# Nanobody variants against a MaoC-like dehydratase domain protein

The target is a bacterial protein annotated as "N-terminal of MaoC-like dehydratase domain-containing protein".

Target sequence: MTSNNSESINYETLSSGDIVSKRSYVIDEKIVNDYLLSTQDTNSKKLTSSIPSMIIAALGLRGVVNDLKIPGGTLHVGQEISFTSSVSIGETLQCEAHLISNTVRKDWRFISVGIKVRNKNNTLIMEGKSSIMLPA

Starting nanobody, numbered sequentially along the chain: EVQLVESGGGLVQPGGSLRLSCAASGFNVGRYEMSWVRQAPGKGLEWVATIIWATGAIDYVDSVKGRFTISRDNAKKSLYLQMNSLRAEDTAVYYCAKKGPYEPEFDSRGQGTLVTVSS

Predicted structure:
């Protein structure tokens, strides 16, 4: 899913319950190896069939940031994550997010999104909530 | 009641253009992924294009990229598909469809509008 680069997001039109991101990812060896390299995991010299759970959360959040066109200078003020199933290399994951709340207070906008990740069989893998603060 | 009403289909020559419309009512479009899907004679449904209503994010099947443009008008609650450089393989019944969050299948679609591309 790609955003229309010429269209900006009017955050004031976003309502609770709106779908704000939907993206699909294949969990392949490259994604896992890139994550392991970025964390400088010196204890791993082999690709394994298990993957670090935080890769799944990062992919979900990345989709939200991209699709809402979240600007630089944004503060990530809260994160809640729950994993209910494991993921193997080669699986396709559907990452979907919806708006929980969108409020303005003292020149700041507070956005919370719910994120769910499911496999091809619609089994829930992860659900979470991300809270973001940006200038109003 | 949920309603999706497609229009704008017709007979057109290869290389021609058509603009399809879909009037949506009876549901909150922002909570749905809105898509165009098509069914060619004797074939299954093929996904064509999707728009996430709230953000305007779009995606297309590779075979129509650069030729088709999905768009929406929030005031009219209408979904559009501008189809340019039409080819014979674009002949199909085109449906406007909605899919709820986390659902594997579309939960509603309209009656469809026929597009025939023939010389």
């Amino acid at each position: 899913m790609t955003s229309n680069n010429s269209e900006s997001i009017n955050y004031e039109t976003l309502s609770s319950g709106d779908i704000v991101s939907k993206r699909s990812y294949v969990i392949d060896e490259k994604i896992v190896n890139d994550y392991l390299l970025s964390t400088q995991d010196t204890n791993s010299k082999k690709l394994t069939s298990s993957i670090p759970s935080m890769i799944i959360a990062a992919l979900g959040l990345r989709g939200v940031v991209n699709d809402l066109k979240i600007p630089g200078g944004t503060l990530h003020v809260g994160q809640e994550i729950s994993f209910t199933s494991s993921v193997s290399i080669g699986e396709t994951l559907q990452c979907e997010a919806h708006l929980i709340s969108n409020t303005v207070r003292k020149d700041w906008r507070f956005i919370s999104v719910g994120i769910k990740v499911r496999n091809k069989n619609n089994t829930l893998i992860m659900e979470g909530k991300s809270s973001i603060m940006l200038p109003a | 009641e949920v309603q999706l009403v497609e229009s704008g289909g017709g007979l057109v020559q290869p290389g021609g253009s058509l603009r399809l419309s879909c009037a949506a009512s009876g549901f909150n479009v922002g909570r749905y992924e809105m898509s165009w899907v098509r069914q060619a004679p004797g074939k299954g449904l093929e996904w064509v294009a999707t728009i996430i209503w709230a953000t305007g994010a779009i995606d297309y099947v590779d075979s129509v990229k650069g030729r088709f443009t999905i768009s929406r008008d929030n005031a009219k609650k209408s979904l559009y598909l501008q189809m340019n450089s039409l080819r014979a393989e674009d002949t199909a019944v085109y449906y406007c469809a909605k899919k709820g969050p986390y659902e594997p299948e579309f939960d509603s679609r309209g009656q469809g509008t026929l597009v025939t591309v023939s010389s």

All structures and binding effects here are computed predictions for the interface, not measurements.

1. Problem: Gly30, in the binder's CDR1, shares a backbone hydrogen bond with target Ile19. With G30N, is binding tightened or loosened? Solution: Greatly tightened, by the look of the prediction. Asn30 keeps that bond and rests against target Asp18. Binder Arg31 gains a salt bridge to Asp18, while binder Ile52 and Thr55 make new contacts with target Val20, so the added side chain may settle both loops. This candidate becomes the incumbent, the design on which further replacements are made.

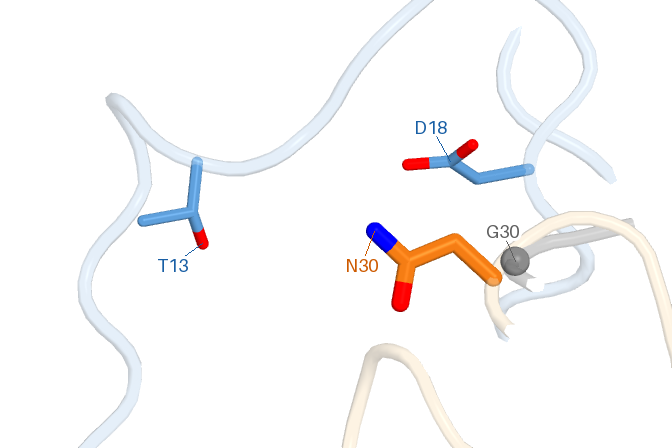
G30N beside target Thr13 and Asp18, with the old residue gray, the new one orange and the target blue. Only one of the repeated predictions is pictured each time, with dashes for its possible hydrogen bonds; some don't hold up in repeat predictions, and the text doesn't count them.

2. Problem: Binder Glu33 forms a salt bridge with target Lys22. Tyr102, in CDR3, lies against target Glu96, His98 and Lys116, with hydrogen bonds that include His98 and the Gly114 backbone. Can I order E33D+Y102F without worrying about losing binding? Solution: No, predicted binding drops sharply, and no reliable complex emerges. The shorter acid may not reach the lysine, and phenylalanine lacks a hydrogen-bonding hydroxyl, but either change could be responsible.

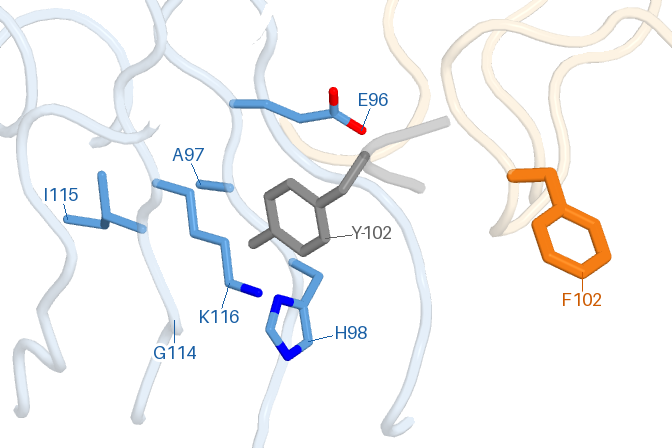
Y102F overlaid on the incumbent's pose, near target Glu96, His98, Gly114 and Lys116.

3. Problem: In the binder's CDR2, Ile52 touches target Ile19 and Val20. Its neighbour Thr55 meets target Ile9, Val20 and Asp67 and hydrogen-bonds to the Val20 backbone. How would you characterise the impact of I52V+T55H on the bound state? Solution: It is predicted to be strongly destabilised, and the binder cannot be placed with confidence. Valine may leave a hydrophobic gap, or histidine may be too bulky for threonine's site.

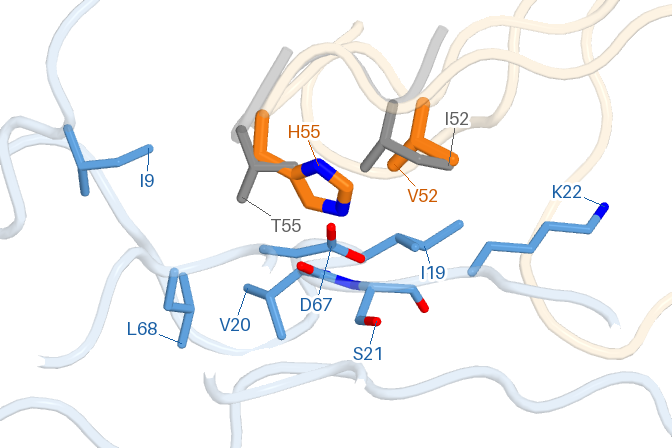
I52V+T55H with target Ile9, Ile19, Val20 and Asp67.

4. Problem: Lys99, in the binder's CDR3, sits near another positive charge, target Lys22. Does K99R tighten or loosen binding? Solution: It tightens it, according to the model. Arg99 remains close to the same like charge and adds no contact, so the contacts do not explain the gain. K99R is carried forward.

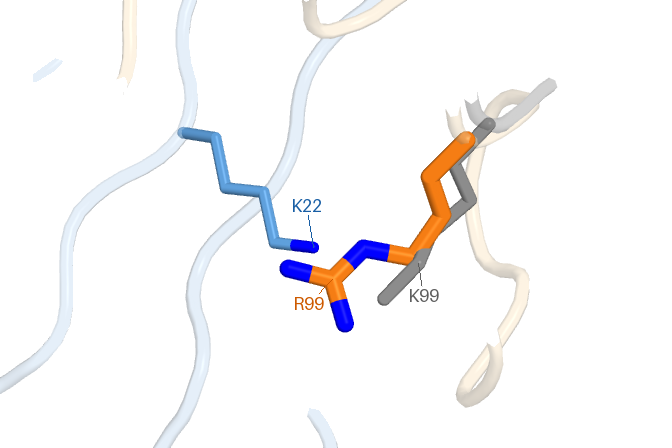
K99R beside target Lys22.

5. Problem: In CDR3, binder Pro101 touches target Ile19, and binder Pro104 touches target Asn122. Can I order P101Y+P104Q without risking binding? Solution: Yes, binding is expected to improve. Tyr101 spans target Ile19, Glu96, Ala97, His98 and Lys116, hydrogen-bonding to His98 and the backbones of Glu96 and Gly114. Gln104 adds a hydrogen bond to Asn122. Binder Tyr102 shifts its packing from target Glu96 and His98 to Arg118 and Leu124. The broader footprint probably helps, though neither replacement can be credited alone. Both join the incumbent.

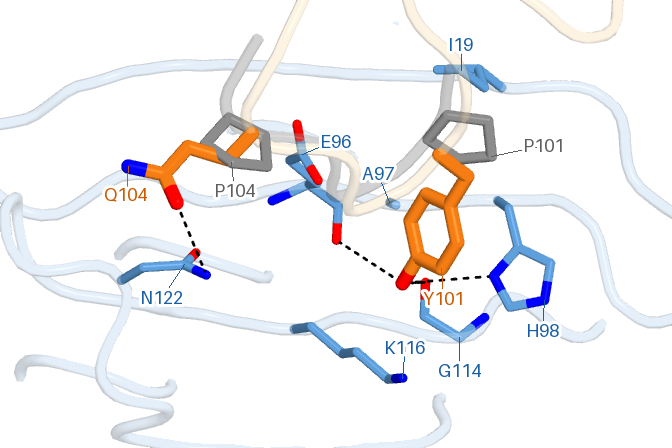
P101Y+P104Q with target Ile19, Glu96, His98, Lys116 and Asn122.

6. Problem: Binder Asn30 contacts target Asp18 and Ile19. Binder Arg31 hydrogen-bonds to the target's Ser16 backbone, touches Gly17 and pairs with Asp18. What does N30L+R31L do to the bound state? Solution: The modelled state is severely destabilised, with no dependable binding geometry. Leucine side chains offer neither charge nor hydrogen bonds, so they probably suit this polar target loop poorly.

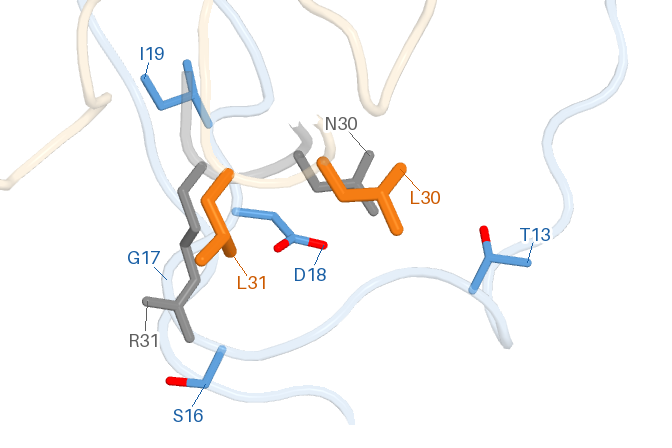
N30L+R31L overlaid on the incumbent's pose, near target Ser16, Gly17, Asp18 and Ile19.

7. Problem: Binder Arg31 holds the target loop from Ser16 to Asp18, while binder Thr55 now nestles among target Ile9, Val20 and Leu68. With R31P+T55M, is binding tightened or loosened? Solution: Much loosened, judging by the prediction, which finds no convincing placement. Proline cannot form the salt bridge and restricts the backbone, while methionine lacks the hydroxyl that can bond to Val20. Either could account for the loss.

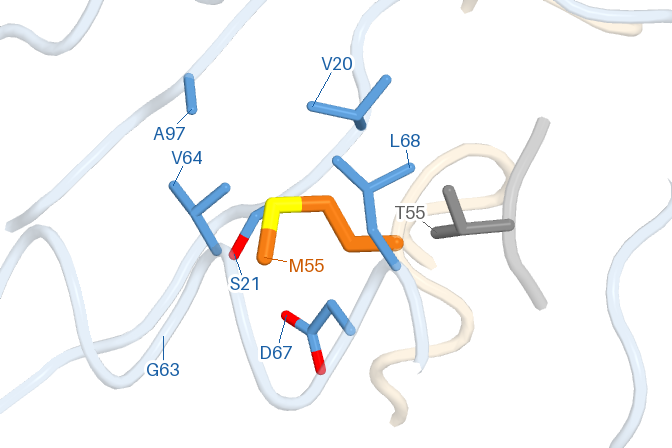
T55M overlaid on the incumbent's pose, near target Val20, Asp67 and Leu68.

8. Problem: Tyr32, in the binder's CDR1, only grazes target Ile19, whereas binder Ile52 sits against both Ile19 and Val20. Can I order Y32G+I52T and count on keeping binding? Solution: No, computed binding falls steeply, and the binder's position is uncertain. Threonine brings a polar group to a hydrophobic contact, and glycine may make CDR1 too flexible.

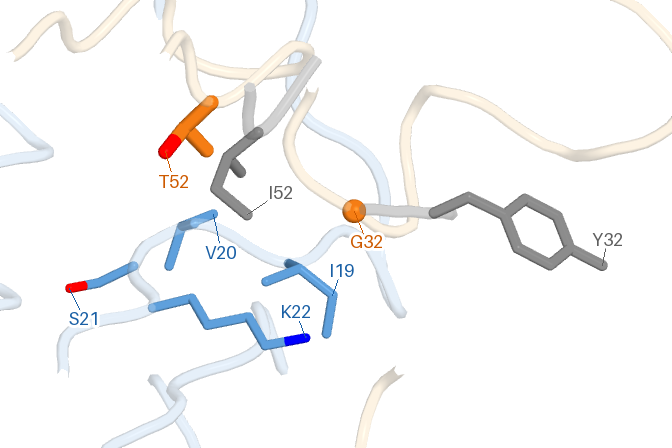
Y32G+I52T with target Ile19, Val20, Ser21 and Lys22.

9. Problem: Binder Arg31 pairs with target Asp18, and binder Ile52 covers the adjoining Ile19 and Val20. How does R31L+I52W affect the bound state? Solution: It is heavily destabilised in the model, and no trustworthy arrangement appears. Lost charge pairing and crowding by tryptophan are both plausible causes, which this candidate cannot separate.

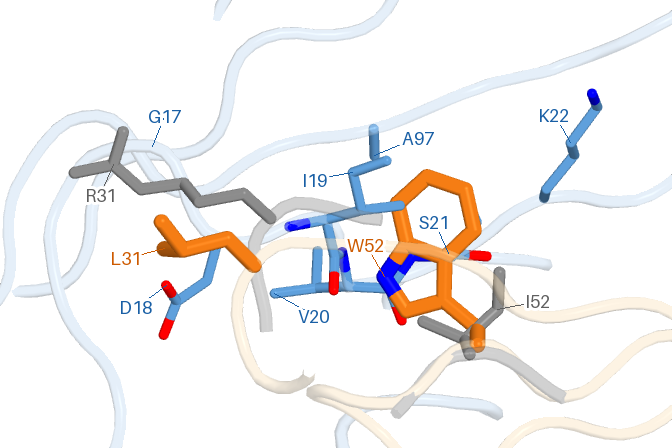
R31L+I52W overlaid on the incumbent's pose, near target Gly17, Asp18, Ile19 and Val20.

10. Problem: Binder Tyr101 reaches from target Ile19 to the strands around His98 and Lys116. Binder Tyr102 lies against target Lys116, Arg118 and Leu124. Does Y101A+Y102T tighten or loosen binding? Solution: Predicted binding is far looser. Ala101 touches only Ile19, and Thr102 keeps only a backbone hydrogen bond to target Glu96. Binder Gln104 gains a bond to the target's Asn119 backbone, but this apparently cannot make up for the surface the two rings cover.

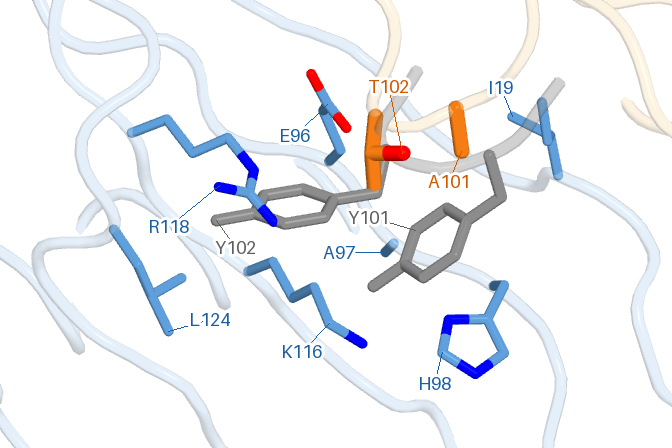
Y101A+Y102T with target Ile19, Glu96, His98, Lys116, Arg118 and Leu124.

11. Problem: Binder Asn30 rests on target Asp18 and shares a backbone hydrogen bond with Ile19. Can I order N30K without worrying about binding? Solution: No, binding is expected to drop. Lys30 keeps both contacts, adding a salt bridge to Asp18 and a hydrogen bond to the target's Thr13 backbone. Among other shifts, however, binder Tyr101 loses its bond to target Glu96 and its contact with Lys116. Those losses may outweigh the gains, but the contacts give no clear explanation.

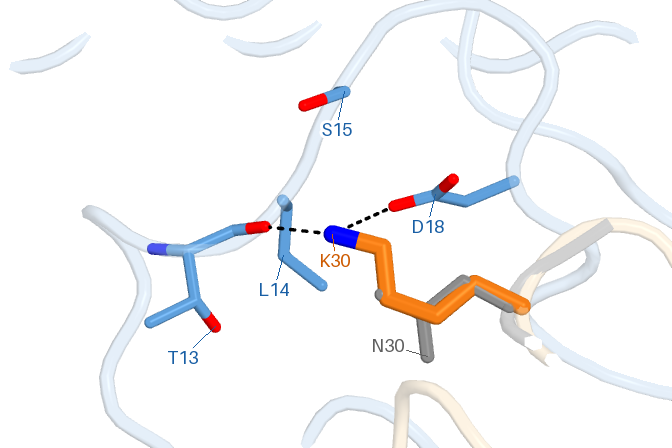
N30K with target Thr13, Leu14, Ser15 and Asp18.

12. Problem: Binder Ile52 makes hydrophobic contact with target Ile19 and Val20. How would you characterise the impact of I52W alone? Solution: The predicted bound state is strongly destabilised, leaving no credible pose. This replacement is therefore damaging even with binder Arg31 intact. The large indole probably cannot fit a space that suits isoleucine.

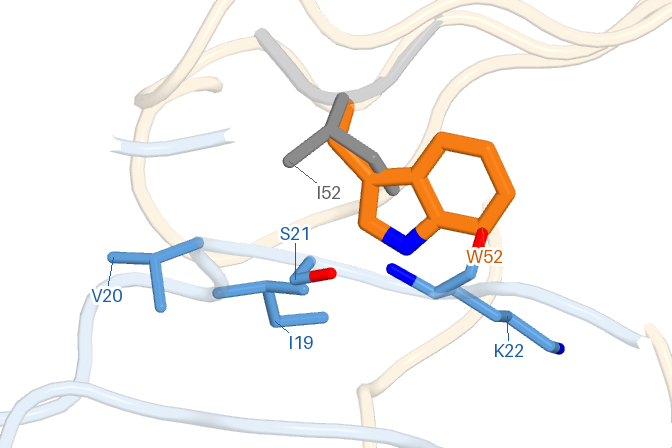
I52W overlaid on the incumbent's pose, near target Ile19, Val20, Ser21 and Lys22.

13. Problem: In CDR2, binder Ala57 touches target Asp67, and the backbone of binder Ile58 hydrogen-bonds to target Arg23. With A57Y+I58F, is binding tightened or loosened? Solution: Greatly loosened, by the look of the model, which yields no reliable complex. Two aromatic side chains may crowd this edge of the interface or reshape the loop, though their separate effects are unknown.

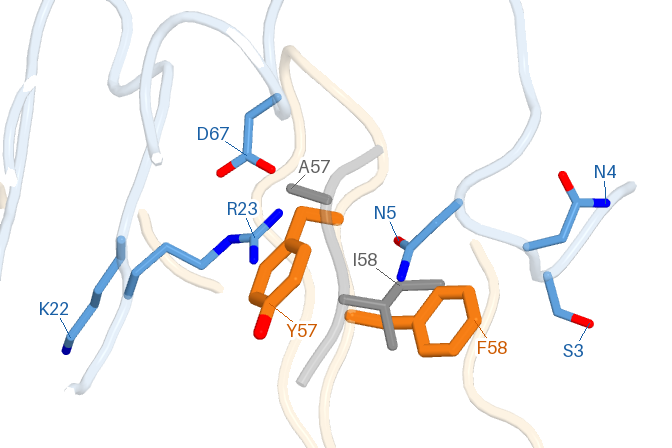
A57Y+I58F with target Lys22, Arg23 and Asp67.

14. Problem: Binder Tyr102 leans on target Lys116, Arg118 and Leu124, and its backbone bonds to Glu96 and Arg118. Binder Phe106, also in CDR3, has no consistent target contact. Can I order Y102L+F106Y without sacrificing binding? Solution: Yes, predicted binding improves. Leu102 keeps both backbone bonds and trades contact with Leu124 for packing against Glu96, suggesting that a ring is unnecessary here. Tyr106 makes no lasting contact either. Binder Asn30 gains a hydrogen bond to target Asp18, while binder Tyr101 leaves target Lys116 and binder Gln104 loses its bond to target Asn122. The gain belongs to the pair, and both replacements enter the incumbent.

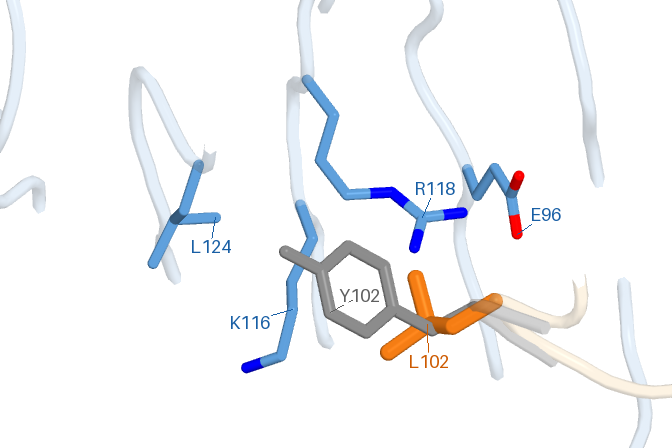
Y102L with target Glu96, Lys116, Arg118 and Leu124.

15. Problem: Binder Tyr101 covers target Ile19, Glu96, Ala97 and His98, hydrogen-bonding to His98 and the Glu96 backbone. What is the impact of Y101H on the bound state? Solution: It is computed to be destabilised. His101 retains most contacts but loses Ala97, and it bonds to the side chain of Glu96 instead of the backbone. The smaller ring probably fills the site less completely.

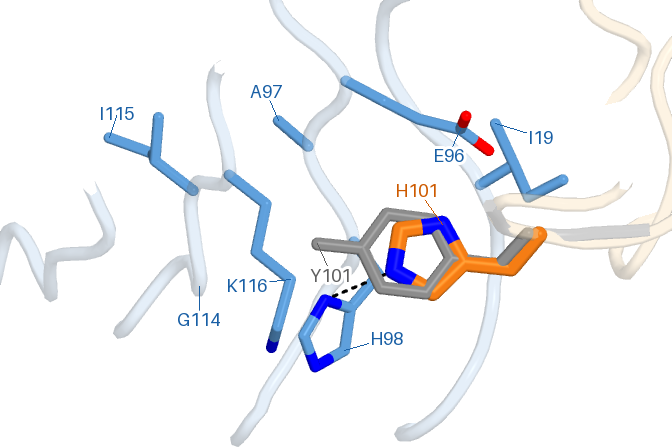
Y101H with target Ile19, Glu96, Ala97 and His98.

16. Problem: Binder Tyr101 bridges target Ile19 and the strand from Glu96 to His98, while binder Leu102 meets target Glu96, Lys116 and Arg118. Does Y101R+L102K tighten or loosen binding? Solution: It loosens modelled binding greatly. Arg101 keeps only Ile19 and His98, Lys102 makes no persistent contact, and binder Asn30 loses its hydrogen bond to target Asp18. The target's Lys116 and Arg118 may repel the added positive charges, despite the nearby Glu96.

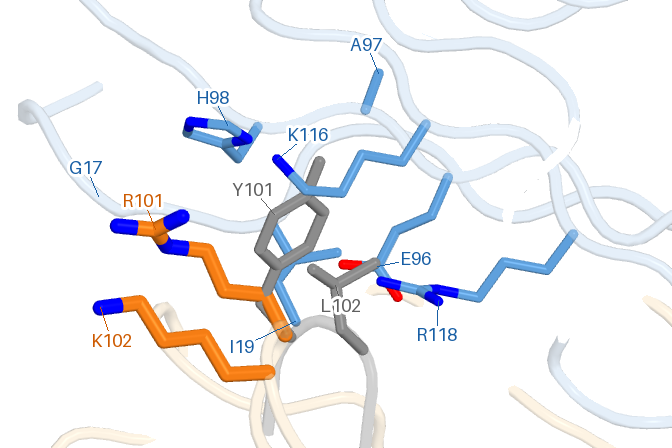
Y101R+L102K with target Ile19, Glu96, His98, Lys116 and Arg118.

17. Problem: Binder Arg31 engages target Ser16, Gly17 and Asp18, while Gly56, in the binder's CDR2, has no regular target partner. Can I order R31Y+G56H without worrying about losing binding? Solution: No, a large drop is predicted, with no well-defined complex. Tyrosine cannot replace the salt bridge, and histidine may strain a turn that relies on glycine's flexibility. The incumbent stays.

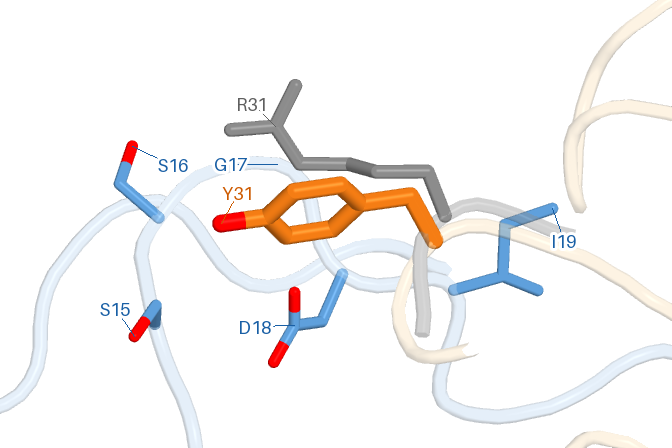
R31Y overlaid on the incumbent's pose, near target Ser16, Gly17 and Asp18.

The best candidate overall carries G30N+K99R+P101Y+Y102L+P104Q+F106Y. Its interface is confidently modelled, and its predicted binding is far better than that of the starting nanobody.

Final sequence: EVQLVESGGGLVQPGGSLRLSCAASGFNVNRYEMSWVRQAPGKGLEWVATIIWATGAIDYVDSVKGRFTISRDNAKKSLYLQMNSLRAEDTAVYYCAKRGYLEQEYDSRGQGTLVTVSS

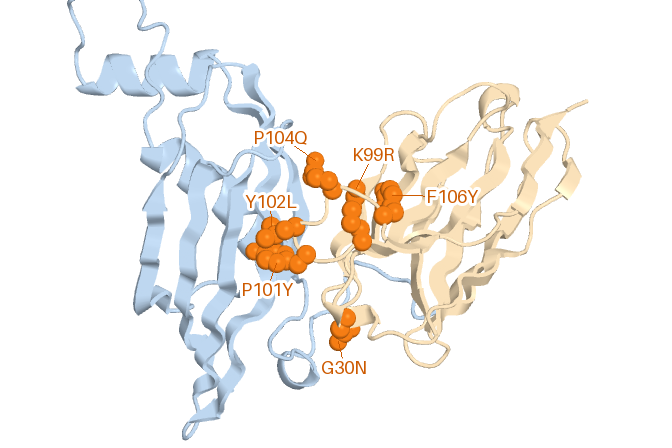
The final complex, with the target pale blue, the binder pale orange and side chains that differ from the start as orange spheres.

Against the target loop from Ser16 to Ile19, the predictions favor asparagine at binder position 30 and arginine at 31, which pairs with Asp18. They also favor keeping binder Glu33 opposite target Lys22, and compact Ile52 and hydrogen-bonding Thr55 against target Val20. The evidence for positions 31, 33 and 55 comes only from paired replacements.

On the target strands bearing Glu96, His98, Lys116 and Arg118, the predictions favor binder Tyr101 beside a sizeable uncharged residue at 102, either leucine or tyrosine. Arginine is preferred to lysine at 99 for no evident reason, while binder Gln104 and Tyr106 are supported only as members of pairs.

The models argue against tryptophan at 52, lysine at 30 and histidine at 101. They also disfavor the combinations that remove binder Arg31, put aromatic rings at 57 and 58, or make 101 and 102 both small or both positively charged.